Designing an antibody against a Lysinibacillus RyR domain-containing protein

The target is a RyR domain-containing protein from Lysinibacillus, possibly just one domain of it. The site spans helical surface and neighbouring loops.

Target sequence: MNIELIAKICNNVTYEYCRSQCDFSEIIWDLVPDWQKETVINLVNFTLKNERTPEEMHEYWMAQMLEGGWVYGHIKDADLKTHPCIKQYEELQEYQRTKYKLIKAVVNSLF

Starting antibody variable domains: VH: EVQLVESGGGLVQPGGSLRLSCAASEFTFKPLSMSWVRQAPGKGLEWVSVIYNKRYVKYADSVKGRFTISRDNSKNTLYLQMNSLRAEDTGVYYCARTWFLKIAYWGQGTLVTVSS VL: DIQMTQSPSSLSASVGDRVTITCQASQDRVPLLNWYQQKPGKAPKLLIFDWDQEETGVPSRFSASGSGTDFTFTISSLQPEDIATYYCHQSLLGLRTFGQGTRLEIK

In silico complex, binder last:
């Protein structure tokens, strides 16, 4: 199982989950920009390297976004580089925290 | 190259307050996380605090409720407000830049002495 | 909290010796581990990150390895300029914990 295939599955599972929660901001893998694909691939690799909690996964993802010049903003906007989840794990909505649990389940099932 | 310069250290009485500053000299400060790490005389390193942004700040248990980390990205400056100071807070305080979950750049430190 | 326990706390060795410092995490959950060198009167310097990755410009005599809760830092051939205190450091979750340090001296 290659990392890119695992990342695609993770992305598309979270895409469908977010839509079920009325969050339409995610994009299916085939339409995802290369920079975002890399972010997902890196998070999958981080999760495979060792046992990770959802909070650790969030900090890792957030570190990637900050290195890319992203900041907190109420609405996800790629032109302004704003993202509503650049905040403490405890401040995330439950469905946003659940995305990490789903990614972890996919990664642990397919390793 | 990143240069970090701390200031604001000095002698203060127990129960007093002090504000440390850290100026970054070579780039826009905003997208990077910053930390404070301290070292008591003759002792090891102790992490104090990290700030990613206003929505992500963490503190060591030993300073929670007494210290506040903040940043002013327009001035490329990191701050540590220290209240209710205790003798155990004595030490050299390093400003540090975290780069991808590692502390890659350190200032030279500023000495804080809390006399009892 | 994850505690990082280093051993030995101090070490005296001769130039050319192989030096080994260990760091042990208090829990099974493996942290994201880094190694720092602090020379007397100076700020710390990052040598090894992500368990075994050497930072740019770090001499090849420095290496690290480990897994689970046990981590090892090695200087293959000790040089006079390696006099320092060495720290392991867990850097994940904003909860950053340093080991107690290992002071290295030349005989």
């Amino acid at each position: 199982m290659n990392i890119e295939l695992i990342a695609k599955i993770c992305n598309n599972v979270t895409y469908e989950y977010c839509r079920s929660q009325c969050d339409f901001s995610e994009i299916i893998w085939d339409l995802v920009p290369d920079w975002q694909k890399e972010t997902v691939i890196n998070l999958v690799n981080f999760t495979l390297k060792n046992e990770r909690t959802p909070e650790e996964m969030h900090e890792y993802w957030m570190a990637q976004m900050l290195e890319g010049g992203w900041v907190y903003g109420h609405i996800k906007d790629a032109d302004l580089k704003t993202h509503p989840c650049i905040k403490q794990y405890e401040e995330l909505q439950e469905y946003q925290r659940t995305k990490y649990k789903l990614i972890k389940a996919v990664v642990n099932s397919l390793f | 190259e990143v240069q970090l310069v701390e200031s604001g250290g000095g002698l203060v009485q127990p129960g007093g307050s002090l504000r440390l500053s850290c100026a970054a000299s070579e780039f826009t400060f905003k997208p990077l996380s910053m930390s404070w790490v301290r070292q008591a005389p003759g002792k090891g390193l102790e992490w104090v605090s990290v700030i990613y942004n206003k929505r992500y700040v963490k503190y060591a248990d030993s300073v929670k409720g007494r210290f506040t980390i903040s940043r002013d990205n327009s001035k490329n400056t990191l701050y540590l407000q220290m209240n209710s100071l205790r003798a155990e807070d004595t030490g050299v305080y390093y400003c540090a830049r975290t780069w991808f979950l590692k502390i890659a750049y350190w200032g030279q430190g500023t000495l804080v002495t809390v006399s009892s | 909290d994850i505690q990082m326990t280093q051993s030995p706390s101090s070490l005296s060795a001769s130039v050319g010796d192989r030096v080994t410092i260990t760091c042990q995490a208090s829990q099974d959950r493996v942290p994201l581990l880094n190694w720092y060198q602090q020379k007397p009167g100076k700020a710390p310097k990052l040598l090894i990150f992500d368990w075994d990755q050497e930072e740019t410009g770090v001499p090849s005599r420095f290496s690290a390895s480990g897994s689970g809760t046990d981590f090892t830092f090695t200087i293959s051939s000790l040089q006079p300029e390696d006099i320092a205190t060495y720290y392991c450091h867990q850097s994940l979750l904003g909860l950053r914990t340093f080991g107690q340090g290992t002071r290295l001296e030349i005989k």

Numbering is sequential along each chain. Antibody residues are marked heavy or light, and unmarked residues belong to the target. All structures and binding outcomes here are computed, and none has been checked by experiment.

The site's helices present acidic Glu56, Glu59 and Glu67 among Phe46, Tyr60, Met62, Ala63 and Leu66, while its loops supply Arg52, Val71, Tyr72 and Ile86. Each mutant is built on the best design so far and compared with it.

What does light Arg29Glu do to the starting design? This CDR-L1 arginine lies against Glu56 and forms a salt bridge with it.

Prediction: The mutant is less likely to bind, by the model, and is set aside. It has no reliable placement on the target. Turning an attraction to Glu56 into a repulsion is a plausible cause.

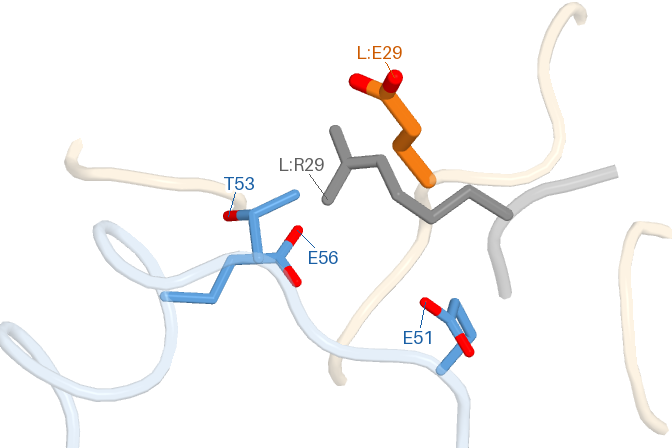
Light Arg29Glu overlaid on the earlier pose near Glu51, Thr53 and Glu56, with the old side chain gray, the new one orange and target residues blue. Only one of the repeated predictions is pictured each time, with dashes for its possible hydrogen bonds; the description keeps to bonds found in a majority of the models.

How does heavy Lys58Tyr + light Leu92Arg fare? The lysine, in CDR-H2, pairs with Glu90, and the leucine, in CDR-L3, rests against Phe46 and Glu56.

Prediction: This is a better predicted binder, and both replacements are kept. The antibody shifts, and light Arg92 forms a salt bridge with Glu59, while heavy Tyr58 has no lasting contact. Positive charge probably suits this acidic patch, though neither replacement is tested alone.

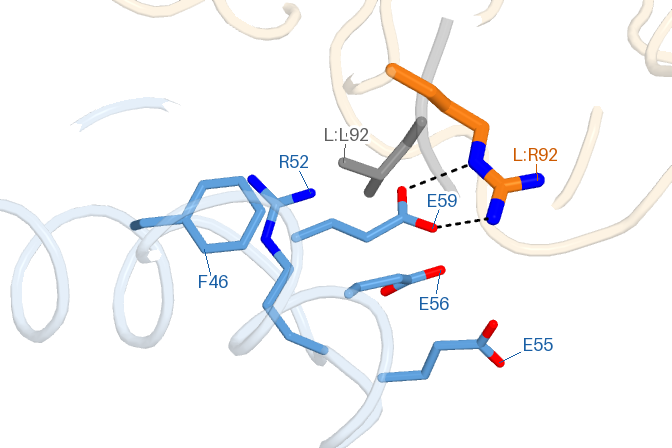
Light Leu92Arg with Phe46, Glu56 and Glu59.

What follows from heavy Ser33Gly + light Leu93Gln? The CDR-H1 serine hydrogen-bonds to Glu67, and the CDR-L3 leucine covers Glu59, Met62, Ala63 and Leu66.

Prediction: Modelled binding is about the same, so neither is adopted. The pose moves, heavy Gly33 lets go of Glu67, and light Gln93 meets Glu55, bonding through backbone. New contacts, such as heavy Tyr52 against Met62, may offset the losses.

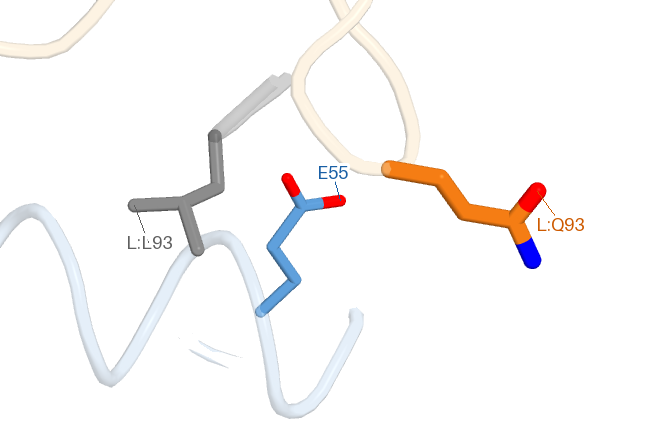
Light Leu93Gln beside Glu55, with the old binder laid onto the new pose.

What about light Pro31Phe? This CDR-L1 proline makes a backbone hydrogen bond to Arg52.

Prediction: The model finds this mutant more likely to bind, and it becomes the best design so far. Light Phe31 keeps that bond and settles against Phe46, Glu56, Glu59 and Tyr60. Its ring probably buries aromatic surface and glutamate methylenes that proline cannot reach, outweighing contacts lost elsewhere.

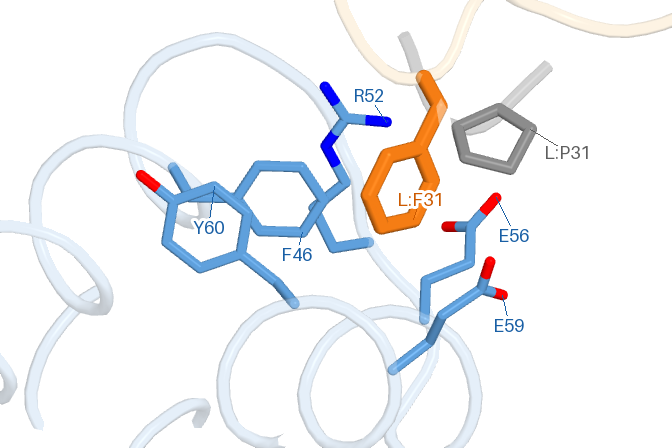
Light Pro31Phe among Phe46, Arg52, Glu56, Glu59 and Tyr60.

How does light Arg29Lys compare? The arginine now bonds to the backbone of Glu51 as well as pairing with Glu56.

Prediction: A poorer predicted binder results, so arginine stays. Light Lys29 only grazes Glu56. The charge is unchanged, which suggests that arginine's reach and extra hydrogen-bond donors help in this setting.

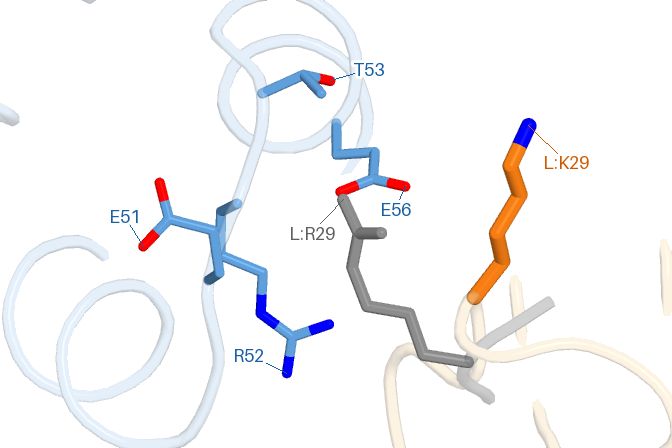
Light Arg29Lys near Glu51 and Glu56.

What happens with heavy Pro31Val + heavy Ser33Asp? The CDR-H1 proline skims Leu66 through Gly69, and the serine bonds to Glu67.

Prediction: Binding is far less likely, by the model, and both are dropped. Heavy Val31 has no regular partner, and heavy Asp33 puts negative charge beside Glu67. Repulsion is a likely reason, though the valine may contribute.

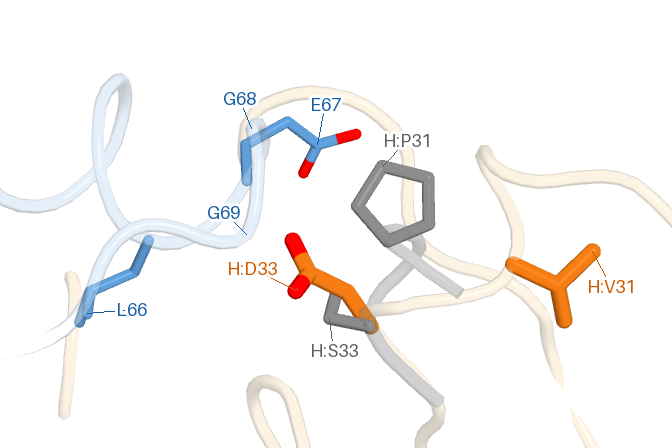
Heavy Pro31Val + heavy Ser33Asp beside Leu66, Glu67, Gly68 and Gly69.

What comes of heavy Thr98Asn + light Arg29Lys? The CDR-H3 threonine just brushes Glu67, while the arginine holds Glu51 and Glu56.

Prediction: Together they make a better predicted binder, and both carry forward. Heavy Asn98 and light Lys29 make only faint contact, with Glu67 and Glu56 respectively. Elsewhere, light Asp28 gains a hydrogen bond to Asn50, and heavy Phe100 takes over Ala63 from heavy Leu101. Since the lysine alone fares worse, the gain depends on the asparagine, perhaps through loop shape.

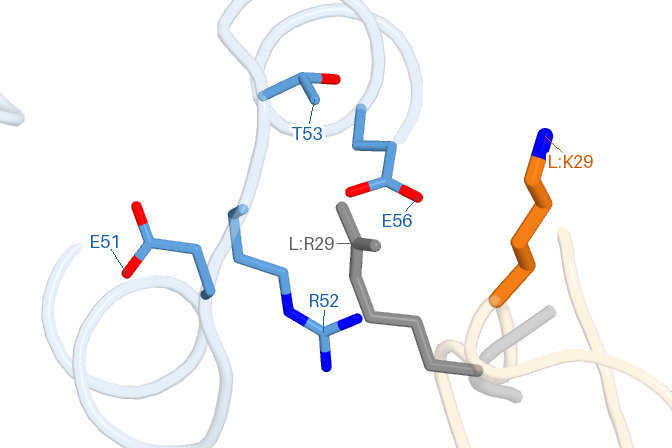
Light Arg29Lys with Glu51, Arg52, Thr53 and Glu56.

How does heavy Phe100Glu + light Phe31Leu perform? The CDR-H3 ring lies on Tyr60, Ala63, Gln64 and Glu67, and the CDR-L1 ring on Phe46, Glu56, Glu59 and Tyr60.

Prediction: The pair is less likely to bind, by the model, and both rings stay. Heavy Glu100 bonds to Asn42 and, through backbone, to Glu67, but approaches the like-charged Glu38. Light Leu31 keeps much of the packing but misses Tyr60. Lost aromatic contact and repulsion could both matter.

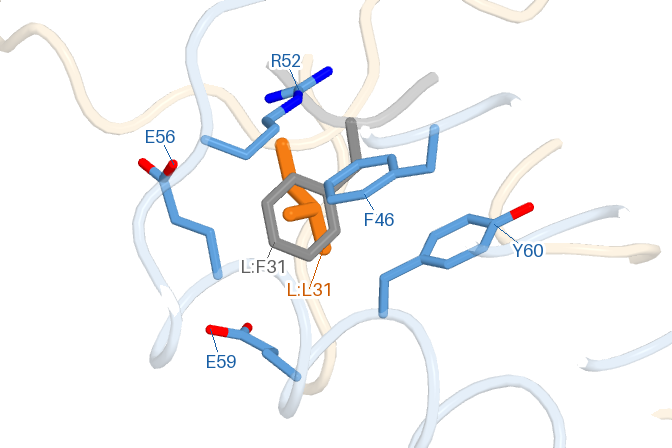
Light Phe31Leu with Phe46, Glu56, Glu59 and Tyr60.

What is the effect of heavy Pro31Gly? The proline now sits against Gly68.

Prediction: This mutant is a poorer predicted binder and is not kept. Heavy Gly31 hardly meets Glu67, Gly68 or Gly69. Proline's ring may supply both a snug contact and loop stiffness.

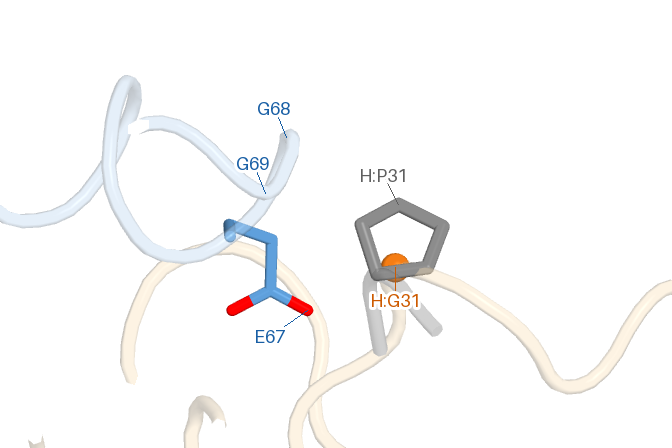
Heavy Pro31Gly beside Glu67, Gly68 and Gly69.

What does heavy Leu32Lys + light Trp51Thr bring? The CDR-H1 leucine scarcely reaches Glu67, and the CDR-L2 tryptophan leans on Lys49.

Prediction: Binding becomes more likely, by the model, making this the best design so far. Heavy Lys32 is also marginal at Glu67, and light Thr51 has no consistent contact. Added positive charge near an acidic surface might help, but the contacts do not explain the gain.

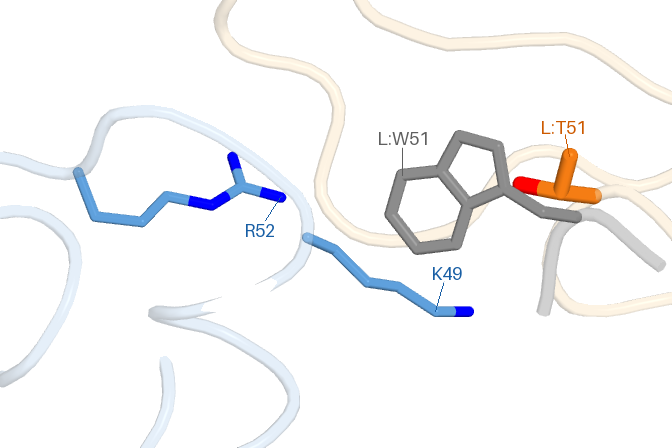
Light Trp51Thr near Lys49 and Arg52.

Where does heavy Tyr58Phe + light Leu93Tyr lead? The tyrosine has no stable target contact. The leucine fits against Glu59, Met62 and Ala63, with a backbone hydrogen bond to Glu59.

Prediction: It gives a far poorer predicted binder, which is discarded. Heavy Phe58 remains uninvolved. Light Tyr93 touches Glu59, Met62 and Leu66 and bonds to Gln88, but loses Ala63 and the backbone bond. Light Val30 also loses its bond to Arg52. The ring may fit poorly here, though its effect is not isolated.

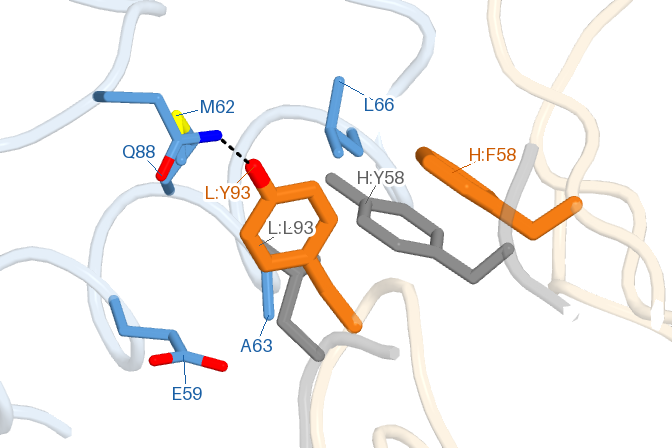
Heavy Tyr58Phe + light Leu93Tyr with Glu59, Met62, Ala63, Leu66 and Gln88.

How does heavy Ser33Arg turn out? The serine bonds to Glu67 through both side chain and backbone.

Prediction: The model rates binding much less likely, so serine stays. Heavy Arg33 forms a salt bridge with Glu67 in place of those bonds. Complementary charge apparently cannot make up for a long side chain where a small one fits closely.

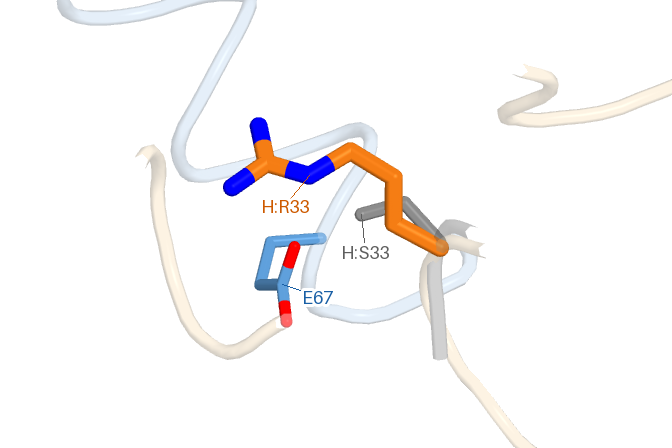
Heavy Ser33Arg beside Glu67.

And heavy Ser33Tyr + heavy Asn98Ile? Both original residues face Glu67, the serine bonding to it and the asparagine grazing it.

Prediction: This is a much poorer predicted binder, and neither replacement is kept. No dependable pose emerges. Crowding at heavy position 33 would agree with the arginine result, but losing the asparagine may also hurt.

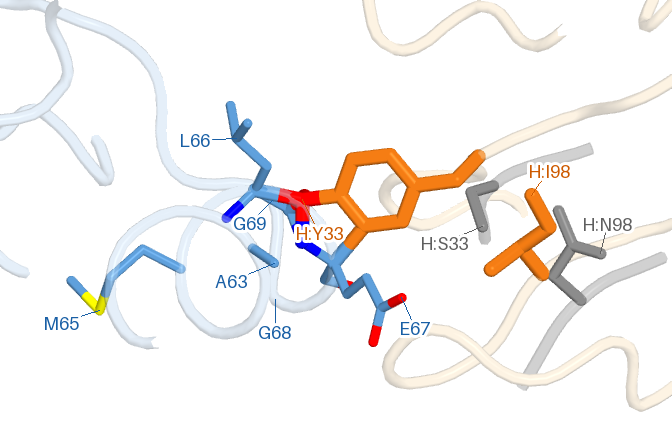
Heavy Ser33Tyr + heavy Asn98Ile near Ala63, Leu66 and Glu67.

What does heavy Trp99Tyr do? This CDR-H3 tryptophan contacts Glu67 in the starting design but no longer does so consistently.

Prediction: The modelled chance of binding is essentially unchanged, and tryptophan is retained. Heavy Tyr99 only brushes Glu67, so either ring seems peripheral.

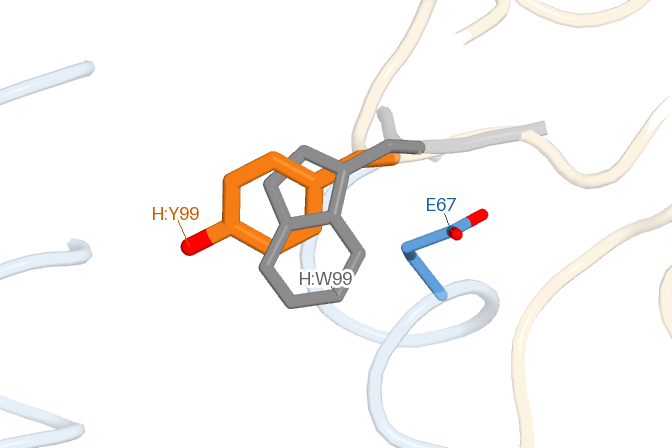
Heavy Trp99Tyr near Glu67.

What results from heavy Tyr56Asn + heavy Val57Tyr, in CDR-H2? The tyrosine nestles among Met62, Leu66, Val71 and Ile86 and bonds to the backbone of Tyr72. The valine has no regular partner.

Prediction: The mutant is about as likely to bind, by the model, and is not adopted. Heavy Asn56 retains only Leu66, heavy Tyr57 stays clear of the target, and heavy Asn53 picks up Val71. The contacts do not explain why so much lost packing costs so little.

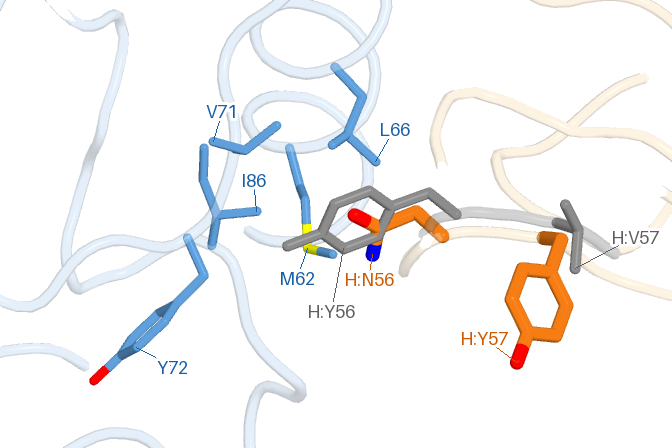
Heavy Tyr56Asn + heavy Val57Tyr with Met62, Leu66, Val71, Tyr72 and Ile86.

What about heavy Phe100Gly + light Phe31Val? The heavy ring covers Tyr60, Ala63 and Gln64, and the light ring spans Phe46, Glu56, Glu59 and Tyr60.

Prediction: The outcome is a poorer predicted binder, so both phenylalanines remain. Heavy Gly100 offers just a backbone bond to Glu67, and light Val31 no longer reaches Glu59 or Tyr60. New salt bridges from light Asp50 to Arg52 and light Arg92 to Glu55 apparently cannot replace the buried surface.

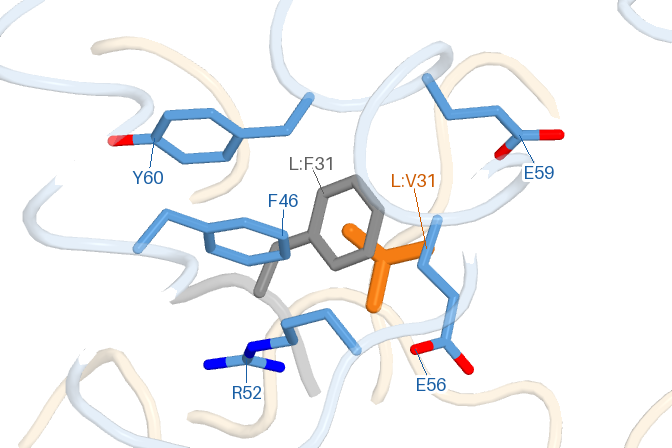
Light Phe31Val with Phe46, Glu56, Glu59 and Tyr60.

How does heavy Arg55Thr + light Leu93Asn compare? The CDR-H2 arginine lightly touches Tyr72, while the leucine bonds to Glu59 and packs against it, Met62 and Ala63.

Prediction: By the model, it is far less likely to bind, and both are dropped. Heavy Thr55 loses contact, and light Asn93 only grazes Glu59. Lost nonpolar packing may be responsible, but the threonine could share the blame, and the earlier glutamine mutant held level in a shifted pose.

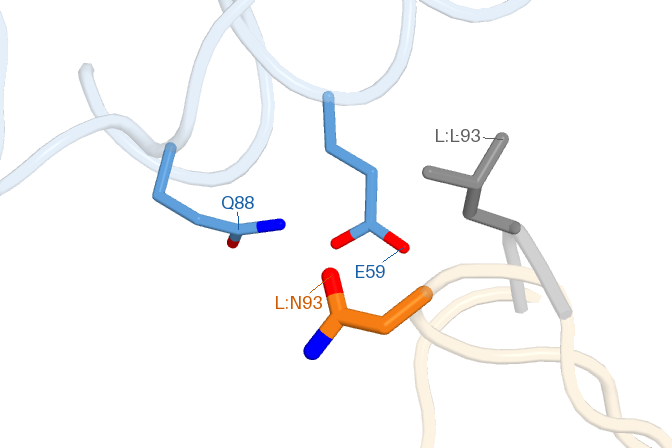
Light Leu93Asn near Glu59 and Gln88, with the old binder laid onto the new pose.

The best design overall carries heavy Leu32Lys + heavy Lys58Tyr + heavy Thr98Asn + light Arg29Lys + light Pro31Phe + light Trp51Thr + light Leu92Arg. It is a far better predicted binder than the starting design, with a confidently modelled interface.

Its sequence: VH: EVQLVESGGGLVQPGGSLRLSCAASEFTFKPKSMSWVRQAPGKGLEWVSVIYNKRYVYYADSVKGRFTISRDNSKNTLYLQMNSLRAEDTGVYYCARNWFLKIAYWGQGTLVTVSS VL: DIQMTQSPSSLSASVGDRVTITCQASQDKVFLLNWYQQKPGKAPKLLIFDTDQEETGVPSRFSASGSGTDFTFTISSLQPEDIATYYCHQSRLGLRTFGQGTRLEIK

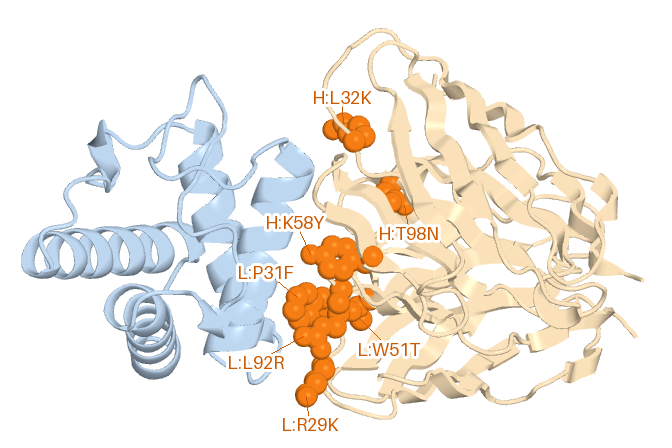
The whole final complex, with the target pale blue, the binder pale orange and side chains that differ from the start as orange spheres.

For this target, the predictions favor nonpolar cover over the helices, flanked by well-fitted polar contacts. Light position 31 wants an aromatic ring against Phe46 and Tyr60, and probably so does heavy 100, against Tyr60, Ala63 and Gln64. Leucine at light 93 suits Met62 and Ala63, next to an arginine at light 92 that pairs with Glu59. Near Glu67, the model favors a small residue such as serine at heavy 33, with proline at heavy 31 and asparagine at heavy 98. Light Asp50 pairs with Lys49 and heavy Tyr52 covers Leu66 and Glu67, though neither is varied, while heavy 56 and 99 appear more tolerant.

The predictions argue against acidic side chains facing Glu56 or Glu67, bulk at heavy 33 even when its charge matches, and giving up both rings around Tyr60.